The target is a bacterial DUF3368 domain-containing protein: MIAVSNTSPLNYLILIGDAHLLEKLYERVMIPQAVLTELQAEGAPASVQEWMANLPGWIEVREVPDPDPTLALDRGEQEAITLAQKVKAGVILLDERRGREAARSRGLMVVGTLGILEAAAEQGLIDLKASLARLQQTTFRAPAILLEEILERHARRKQE

The starting design is a 94-residue minibinder: LLEQAAFEMFADLFNDDESDESYEERFAKLARFADLLEELVPERGEAVRAIVERYESGGDEESYLEAIRGIAKLAFDHPEDVRAFYEAAERLRQ

Computed backbone of the complex, before any changes:
């Protein structure tokens, strides 16, 4: 399965030390050039900039010269959605609501940072509570209901 | 389709923190969603209606979230119909 990532999921996985999960979950991981540029910019967290300066070989960077102009989204999201459609990605990684909705309207399967962590926990790759605790120490924001739901499902699965 | 991804889809569609709608109005909106989905995939629309009927008497946030959870679980269990779920929700917004 090919995964195309936007800025936010990759940023937060790097910040909590879990970016390697993408290599373990997906056969190919792609980011558009705009996402690489955003993560290397001076406005990005220093640890993220450093991680991106030593980019792992399993991340493929793709130029997207003609992003879909009908997307009323920032350039990174425009490029990520356009790239995902072009490569017929099995999943696009997006955290922002408007980006998620736009991707779904184009038939793309959308997974956010929380879904990536749940998938990793289901494979026994992480301690979900520990990863979520680290995520909550960042600037990551999600509606409380999304966090509550993932924790309830995790608790139910542990009883099985 | 991950179960969290399905839940996020329905939370995006139906759990709008900026809405001033009462929970009775939100359940009525879910019932209209069930009607629109039934036009596309009758069995899924019927199942959504059954979920709405199960929880609507609660009339509160907890009952509403249980209904959204149930609808998301239904979509997770029937990934072949997920596009119809999204299309019905888009029609509802029009």
């Amino acid at each position: 399965m090919i995964a195309v990532s936007n800025t936010s999921p990759l940023n937060y996985l790097i910040l909590i030390g879990d970016a390697h999960l993408l290599e373990k979950l997906y056969e190919r991981v792609m980011i558009p050039q705009a996402v690489l540029t955003e993560l290397q910019a001076e406005g990005a967290p220093a640890s993220v900039q450093e991680w991106m300066a030593n980019l792992p070989g399993w991340i493929e960077v793709r130029e997207v010269p003609d992003p879909d102009p009908t997307l009323a989204l920032d350039r990174g999201e425009q490029e990520a959605i356009t790239l995902a459609q072009k490569v017929k990605a099995g999943v696009i990684l997006l955290d922002e609501r408007r980006g998620r909705e736009a991707a779904r309207s184009r038939g793309l399967m959308v997974v956010g940072t929380l879904g990536i962590l749940e998938a990793a926990a289901e494979q026994g790759l992480i301690d979900l509570k520990a990863s979520l605790a680290r995520l909550q120490q960042t600037t990551f924001r999600a509606p409380a209901i999304l966090l509550e739901e993932i924790l309830e499902r995790h608790a139910r699965r542990k009883q099985e | 389709l991950l179960e969290q991804a399905a839940f996020e889809m329905f939370a995006d569609l139906f759990n709008d923190d900026e809405s001033d709608e009462s929970y009775e109005e939100r359940f009525a909106k879910l019932a209209r969603f069930a009607d629109l989905l039934e036009e596309l995939v009758p069995e899924r629309g019927e199942a959504v209606r059954a979920i709405v009927e199960r929880y609507e008497s609660g009339g509160d946030e907890e009952s509403y979230l249980e209904a959204i959870r149930g609808i998301a679980k239904l979509a997770f269990d029937h990934p072949e119909d997920v596009r119809a779920f999204y299309e019905a929700a888009e029609r509802l917004r029009q």

The site has a largely nonpolar middle, including target Val111, Gly115, Ile145 and Leu146. Target Arg97, Arg100 and Arg104 form a positive cluster at one edge, while the helix bearing Ile145 continues into mixed charges such as Glu149 and Arg153. The binder lays its first helix across this surface, with further contacts from its fourth and fifth. Every structure and every effect on binding described here is computed, not measured.

Does D17E/F76R make this binder stickier to the target?

Result: Yes, it is predicted to be far stickier. Binder Phe76, in the fourth helix, has no lasting contact, whereas Arg76 lies against target Glu149, Glu152 and Arg153, forms a salt bridge with Glu149 and makes a backbone hydrogen bond with Arg156. Binder loop position 17 goes from no steady contact to grazing target Pro143. A positive charge meeting the glutamates is the likelier source of the gain, though neither substitution is tested alone. Both are carried forward.

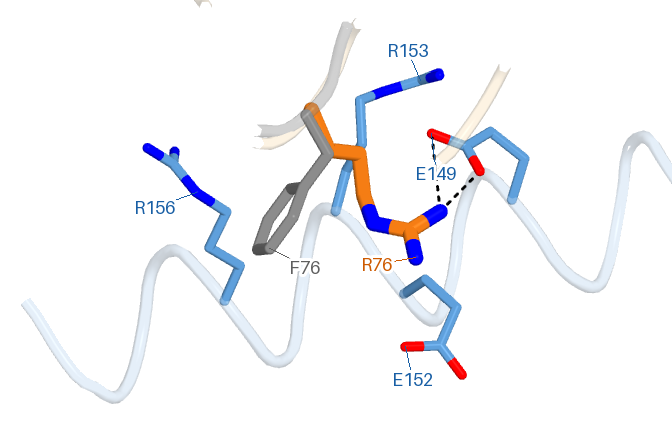
F76R beside target Glu149, Glu152, Arg153 and Arg156, with the old binder overlaid on the new pose, the old side chain gray, the new one orange and target residues blue. Each close-up shows one of several predicted models, with close polar atoms joined by dashes; the text follows the consensus of the predictions, so the two can differ.

If D12Y/R93H were the only difference from the best design so far, would binding remain the same?

Result: No, predicted binding falls sharply. Binder Asp12, in the first helix, forms salt bridges with target Arg100 and Arg104. Tyrosine rests against target Arg100, Pro143 and Leu146 but offers no charge. In the binder's fifth helix, His93 still touches target Glu101 but loses arginine's salt bridge and hydrogen bonds. The new packing apparently cannot repay these polar losses.

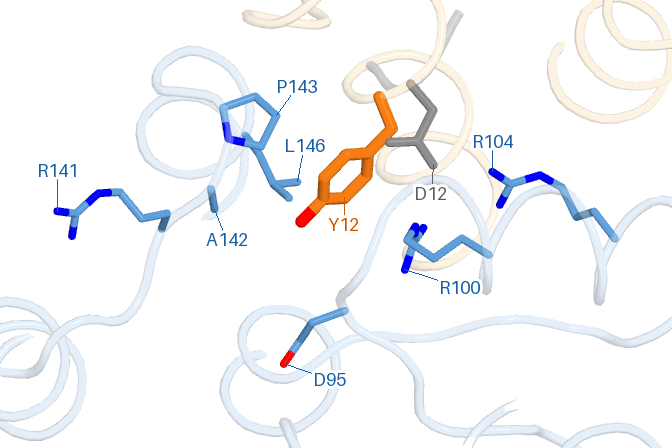
D12Y among target residues including Arg100, Arg104, Pro143 and Leu146.

Is the M9E/N15F mutant worth synthesizing if the goal is tighter binding?

Result: No, it is expected to bind less well. Both positions lie in the binder's first helix. Glu9 leans on target Arg104 as methionine does, without gaining a salt bridge. Phe15 keeps asparagine's contact with target Ile145 and adds Leu146, which looks harmless. Elsewhere, binder Leu1 and Gln4 lose packing, but the contacts do not single out either substitution.

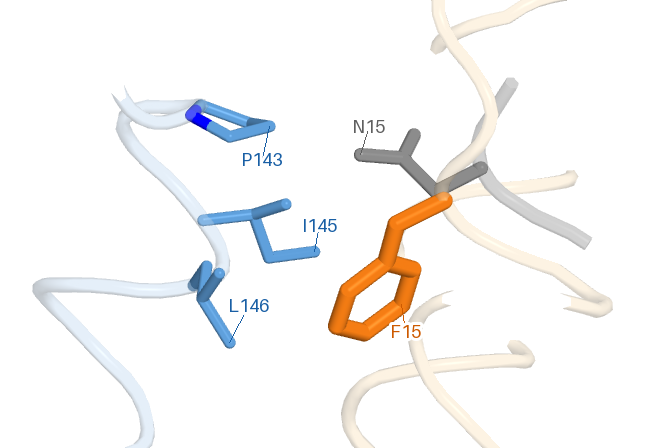
N15F beside target Pro143, Ile145 and Leu146.

Which direction does affinity for the target move with L65S?

Result: Nowhere much; computed affinity stays about level. Binder Leu65, in the fourth helix, only brushes target Ile145, and the smaller serine makes no lasting contact. So marginal a touch seems to contribute little. The best design so far keeps leucine.

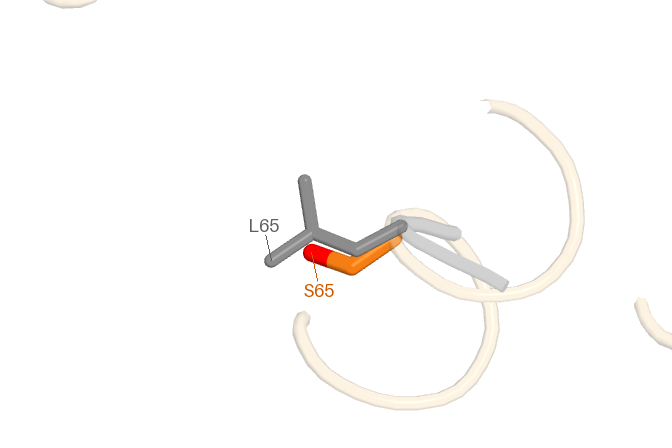
L65S, with no target residue near enough to be drawn.

Is binding to the target preserved in the L2W/D16Y mutant?

Result: No, predicted binding is reduced. Near the start of the binder, Trp2 settles against target Met109, which leucine only skims. In the loop after the first helix, Asp16 has a salt bridge with target Arg97, while Tyr16 lies against target Pro143 and Ile145 instead. The lost charge pair is a plausible cost, although tryptophan may share the responsibility.

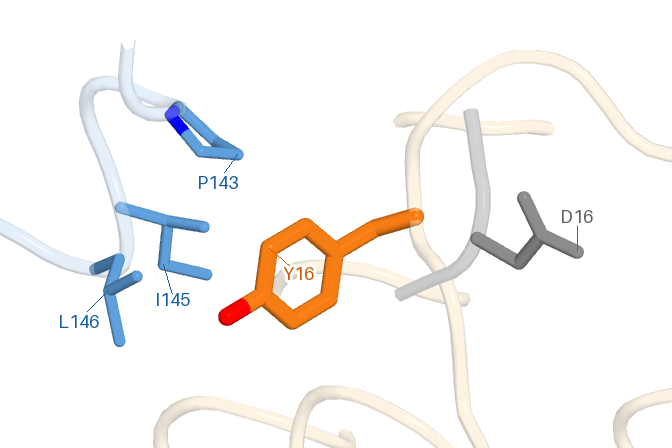
D16Y near target Pro143, Ile145 and Leu146, with the old binder overlaid on the new pose.

Does the Q4E/A5S mutant hold on to the target more tightly?

Result: Seemingly not; its modelled grip loosens. Binder Gln4, in the first helix, sits against target Gly115 and Glu118. Glutamate occupies the same place but brings a negative charge close to target Glu118 and Glu122. Binder Ser5 keeps alanine's contact with target Met109 and adds a hydrogen bond to the Val110 backbone. Repulsion may outweigh that new bond.

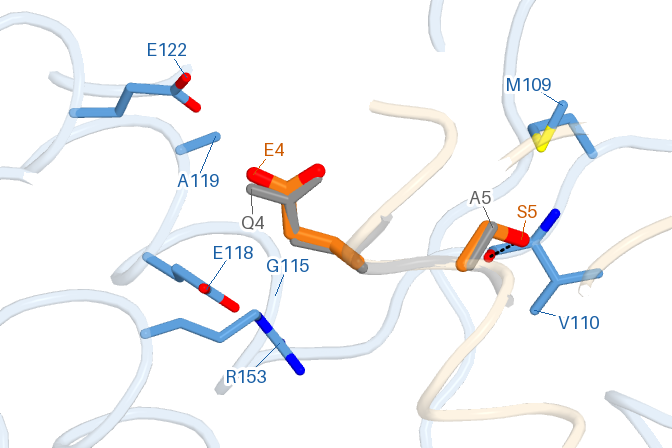
Q4E/A5S with target residues including Met109, Val110, Gly115, Glu118 and Glu122.

Does F7R make the binder stickier?

Result: No, it is predicted to be far less sticky. Binder Phe7, in the first helix, covers target Leu146 and Glu149. Arginine leaves them to form salt bridges with target Glu118 and Glu122, which also puts it near the positive Arg153 and Arg157. Lost nonpolar packing and nearby like charges probably cost more than the salt bridges return.

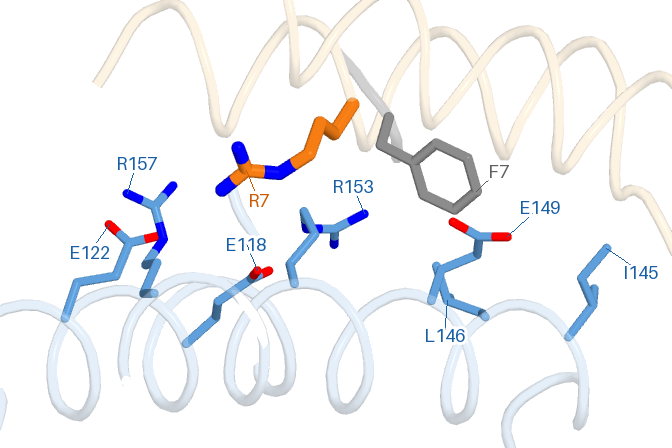
F7R amid target residues including Glu118, Glu122, Leu146, Glu149, Arg153 and Arg157.

With E8D/I68V as the only difference, would binding remain the same?

Result: No, it is expected to decrease. Binder Glu8 reaches from the first helix to pair with target Arg100, touch Val111 and hydrogen-bond to the backbone of Gly112 and Gly115. The shorter aspartate retains Arg100 and Gly112 but loses Val111 and Gly115. In the fourth helix, binder Val68 meets target Ile145 just as isoleucine does, so reduced reach at position 8 is the more apparent explanation.

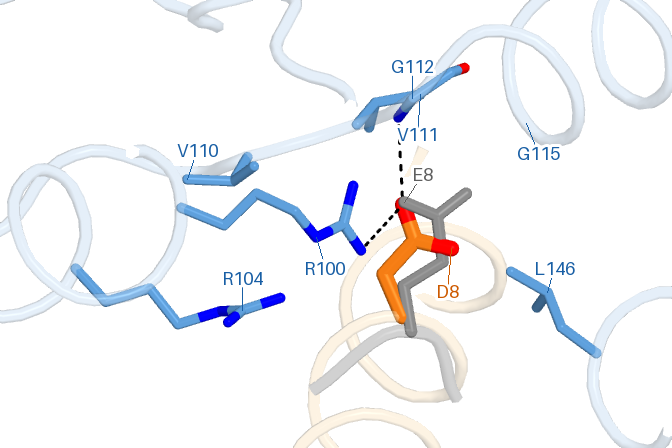
E8D with target residues including Arg100, Val111, Gly112 and Gly115.

Is Q4H/R76H worth making for tighter binding?

Result: No, its predicted binding is much worse. Compared with glutamine, binder His4 adds packing against target Leu114, Leu146 and Ile150, and hydrogen bonds to Glu118 and the Gly115 backbone. Binder His76, shorter than arginine and mostly neutral, trades the salt bridge with target Glu149 for a hydrogen bond and loses Arg153 and Arg156. The salt bridge from binder Arg69 to target Glu148 also disappears. These fourth-helix losses may dominate, though His4 could carry its own cost.

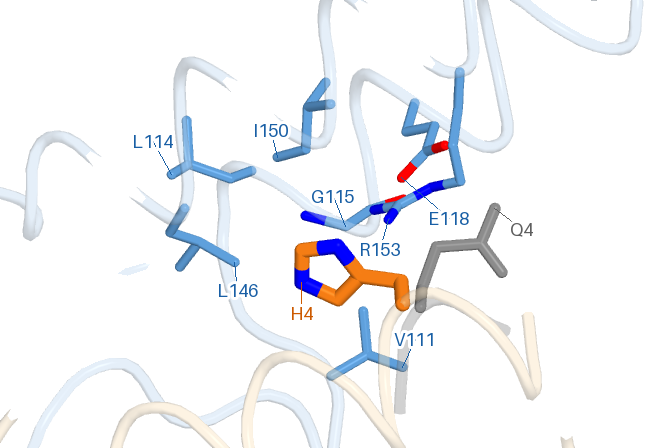
Q4H with target residues including Leu114, Gly115, Glu118, Leu146 and Ile150.

Which way does affinity move with A72F?

Result: Upward, in the prediction. Binder Ala72, in the fourth helix, scarcely reaches target Glu149, whereas phenylalanine spreads over Ile145, Leu146 and Glu149. Nearby, binder Phe7 gains target Ile150, and binder Ala11 gains target Leu146. The ring appears to fill unused space over a nonpolar patch. This lone substitution earns the credit and joins the best design so far.

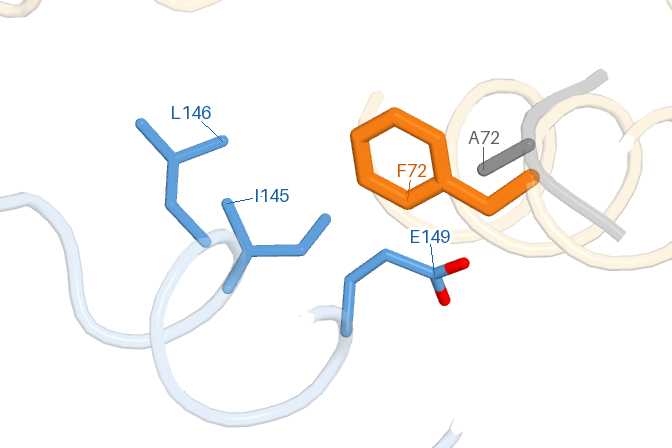
A72F beside target Ile145, Leu146 and Glu149.

Is binding preserved in the M9Q mutant?

Result: No, computed binding is reduced. Binder Gln9 lies against target Arg104 as methionine does, while binder Leu1 loses target Val91 and Met109. The local contact does not explain the decline. Since glutamate here also belongs to a mutant with weaker predicted binding, methionine may simply suit the arginine's hydrocarbon stem better than a polar side chain does.

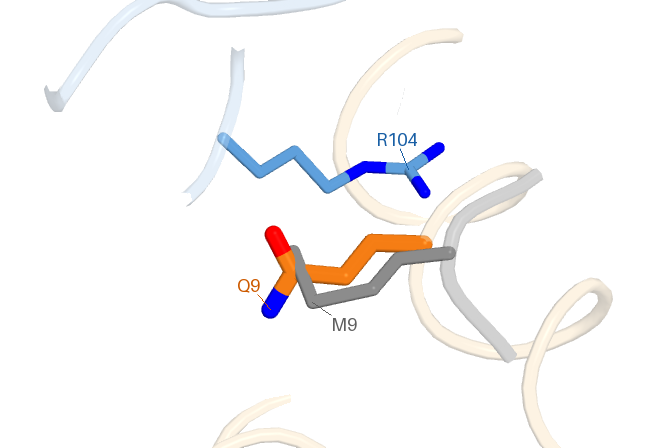
M9Q beside target Arg104.

Does Q4E/F72L hold the target more tightly?

Result: Seemingly not; the predicted hold weakens. Binder Glu4 keeps glutamine's packing but again places a negative charge by target Glu118. Binder Leu72 retains target Glu149 yet misses Ile145 and Leu146, which phenylalanine covers. Repulsion and lost coverage both agree with earlier mutants, and their shares cannot be separated.

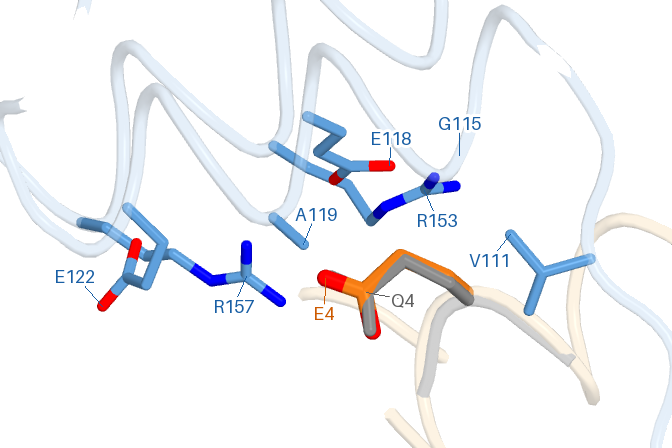
Q4E with target residues including Gly115, Glu118 and Glu122.

Does R69F/E90Y make the binder stickier to its target?

Result: No, it is modelled as less sticky. In the fourth helix, binder Phe69 keeps arginine's contact with target Ile145 but forfeits the salt bridge to Glu148. In the fifth, binder Tyr90 lies along target Arg104 and hydrogen-bonds to its backbone, where glutamate makes only glancing contact. Binder Arg93, however, loses its own bond to that backbone. The mutant seems to exchange one hydrogen bond for another while giving up a charge pair.

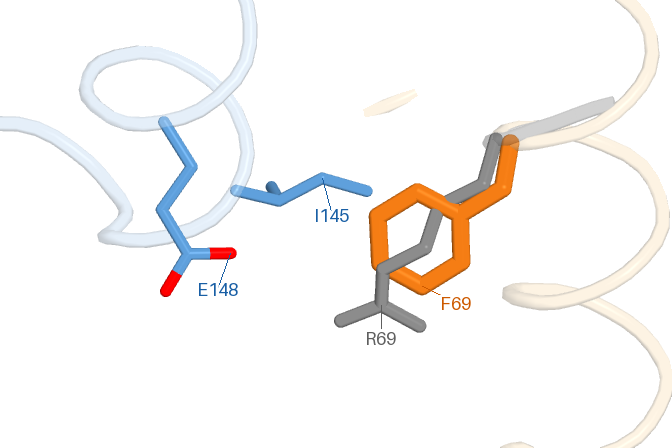
R69F beside target Ile145 and Glu148.

If F7L/N15L were the only change, would binding stay the same?

Result: No, it is predicted to increase. Binder Leu7 keeps phenylalanine's partners, target Leu146, Glu149, Ile150 and Arg153. At binder position 15, asparagine against target Leu146 gives way to leucine against Ile145, a better chemical match for a nonpolar surface. Binder Glu3 also shifts, escaping the like charge of target Glu122 and gaining a backbone hydrogen bond with Arg153, while losing its salt bridge to Arg157. Either substitution could be responsible, and both are carried forward.

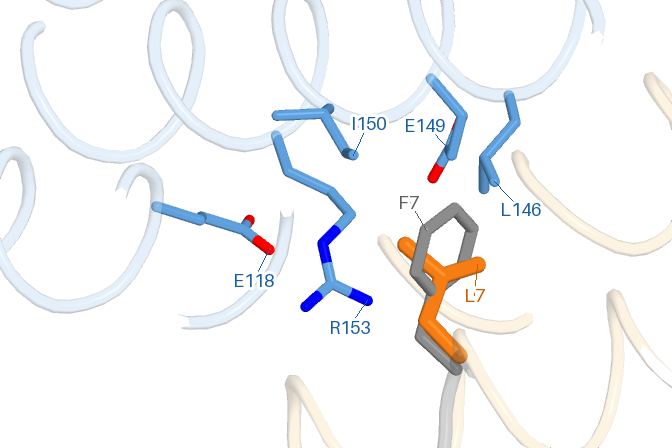
F7L with target Glu118, Leu146, Glu149, Ile150 and Arg153.

Is L1M/R93M worth synthesizing for a tighter complex?

Result: Probably not; predicted binding looks unchanged. At the binder's tip, leucine touches target Met1, Val91 and Met109, while methionine touches target Met1, Tyr26, Val111 and Ala119. Binder Met93 stays against target Arg104 but sheds arginine's salt bridge to Glu101 and hydrogen bonds to Arg104 and Ser105. Either those polar contacts are worth little or the substitutions offset each other. Neither is kept.

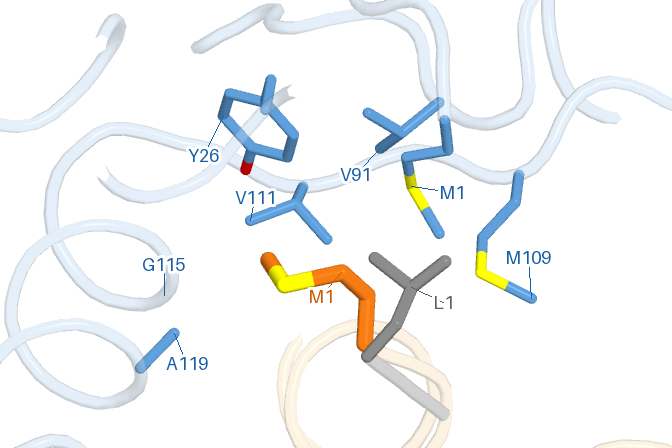
L1M among target residues including Met1, Tyr26, Val91, Met109, Val111 and Ala119.

Which direction does affinity take with R93K?

Result: In the prediction, it stays about where it is. Binder Lys93 touches target Glu101 and hydrogen-bonds to its backbone, replacing arginine's wider network with Glu101, Arg104 and Ser105. Arginine is retained, but its network looks dispensable. That suggests the large predicted loss with D12Y/R93H owes more to position 12.

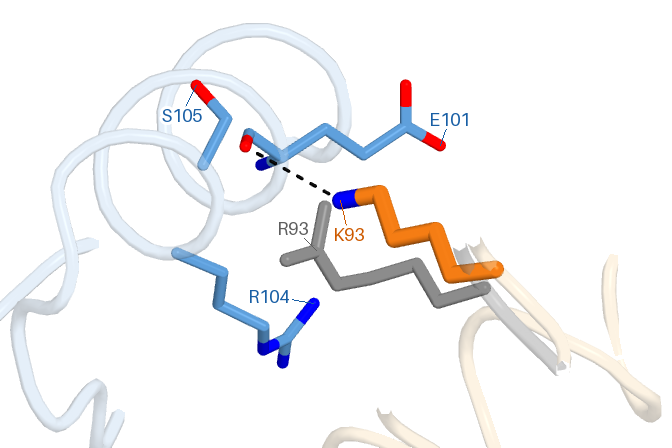
R93K beside target Glu101, Arg104 and Ser105.

Is binding preserved with L65H?

Result: Yes, computed binding is essentially preserved. Binder Leu65 now rests on target Ile145, and histidine does likewise, although binder Phe72 loses its contact with that residue. As with serine, this position appears tolerant, and leucine stays.

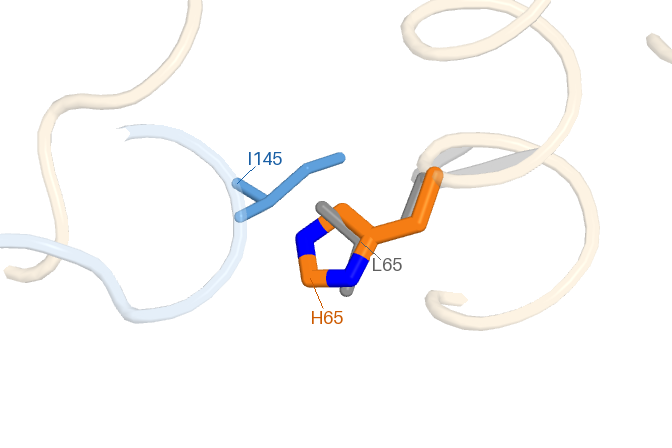
L65H beside target Ile145.

The best design overall carries F7L/N15L/D17E/A72F/F76R. It is predicted to bind far better than the start, and its interface is modelled with confidence.

Its sequence is: LLEQAALEMFADLFLDEESDESYEERFAKLARFADLLEELVPERGEAVRAIVERYESGGDEESYLEAIRGIFKLARDHPEDVRAFYEAAERLRQ

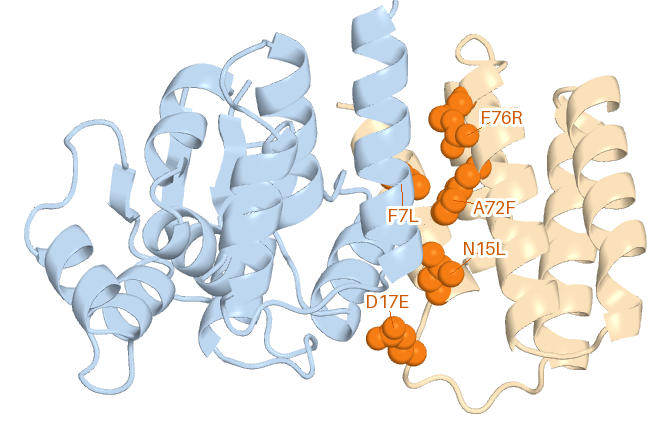
The whole final complex, with the target pale blue, the binder pale orange and the side chains that differ from the start as orange spheres.

What, then, does this target want from a binder? The predictions favor nonpolar cover over target Ile145, Leu146 and Ile150, supplied here by binder Leu7, Leu15 and Phe72. The clearest evidence is for a large ring at binder position 72 and a hydrophobic side chain at position 7.

Around that patch, they favor matched charges, though this evidence comes from paired substitutions. Binder Glu8, Asp12 and Asp16 answer the cluster of target Arg97, Arg100 and Arg104, with Glu8 long enough to reach the target backbone at Gly115. Binder Arg69 and Arg76 answer target Glu148 and Glu149. Neutral glutamine suits binder position 4 and methionine position 9, while positions 65 and 93 allow some variety.

The predictions argue against a negative charge at binder position 4, arginine at 7, a shorter acid at 8 or a polar residue at 9, and against trading the charge pairs at 12, 16, 69 and 76 for aromatic rings, even where those rings find new contacts.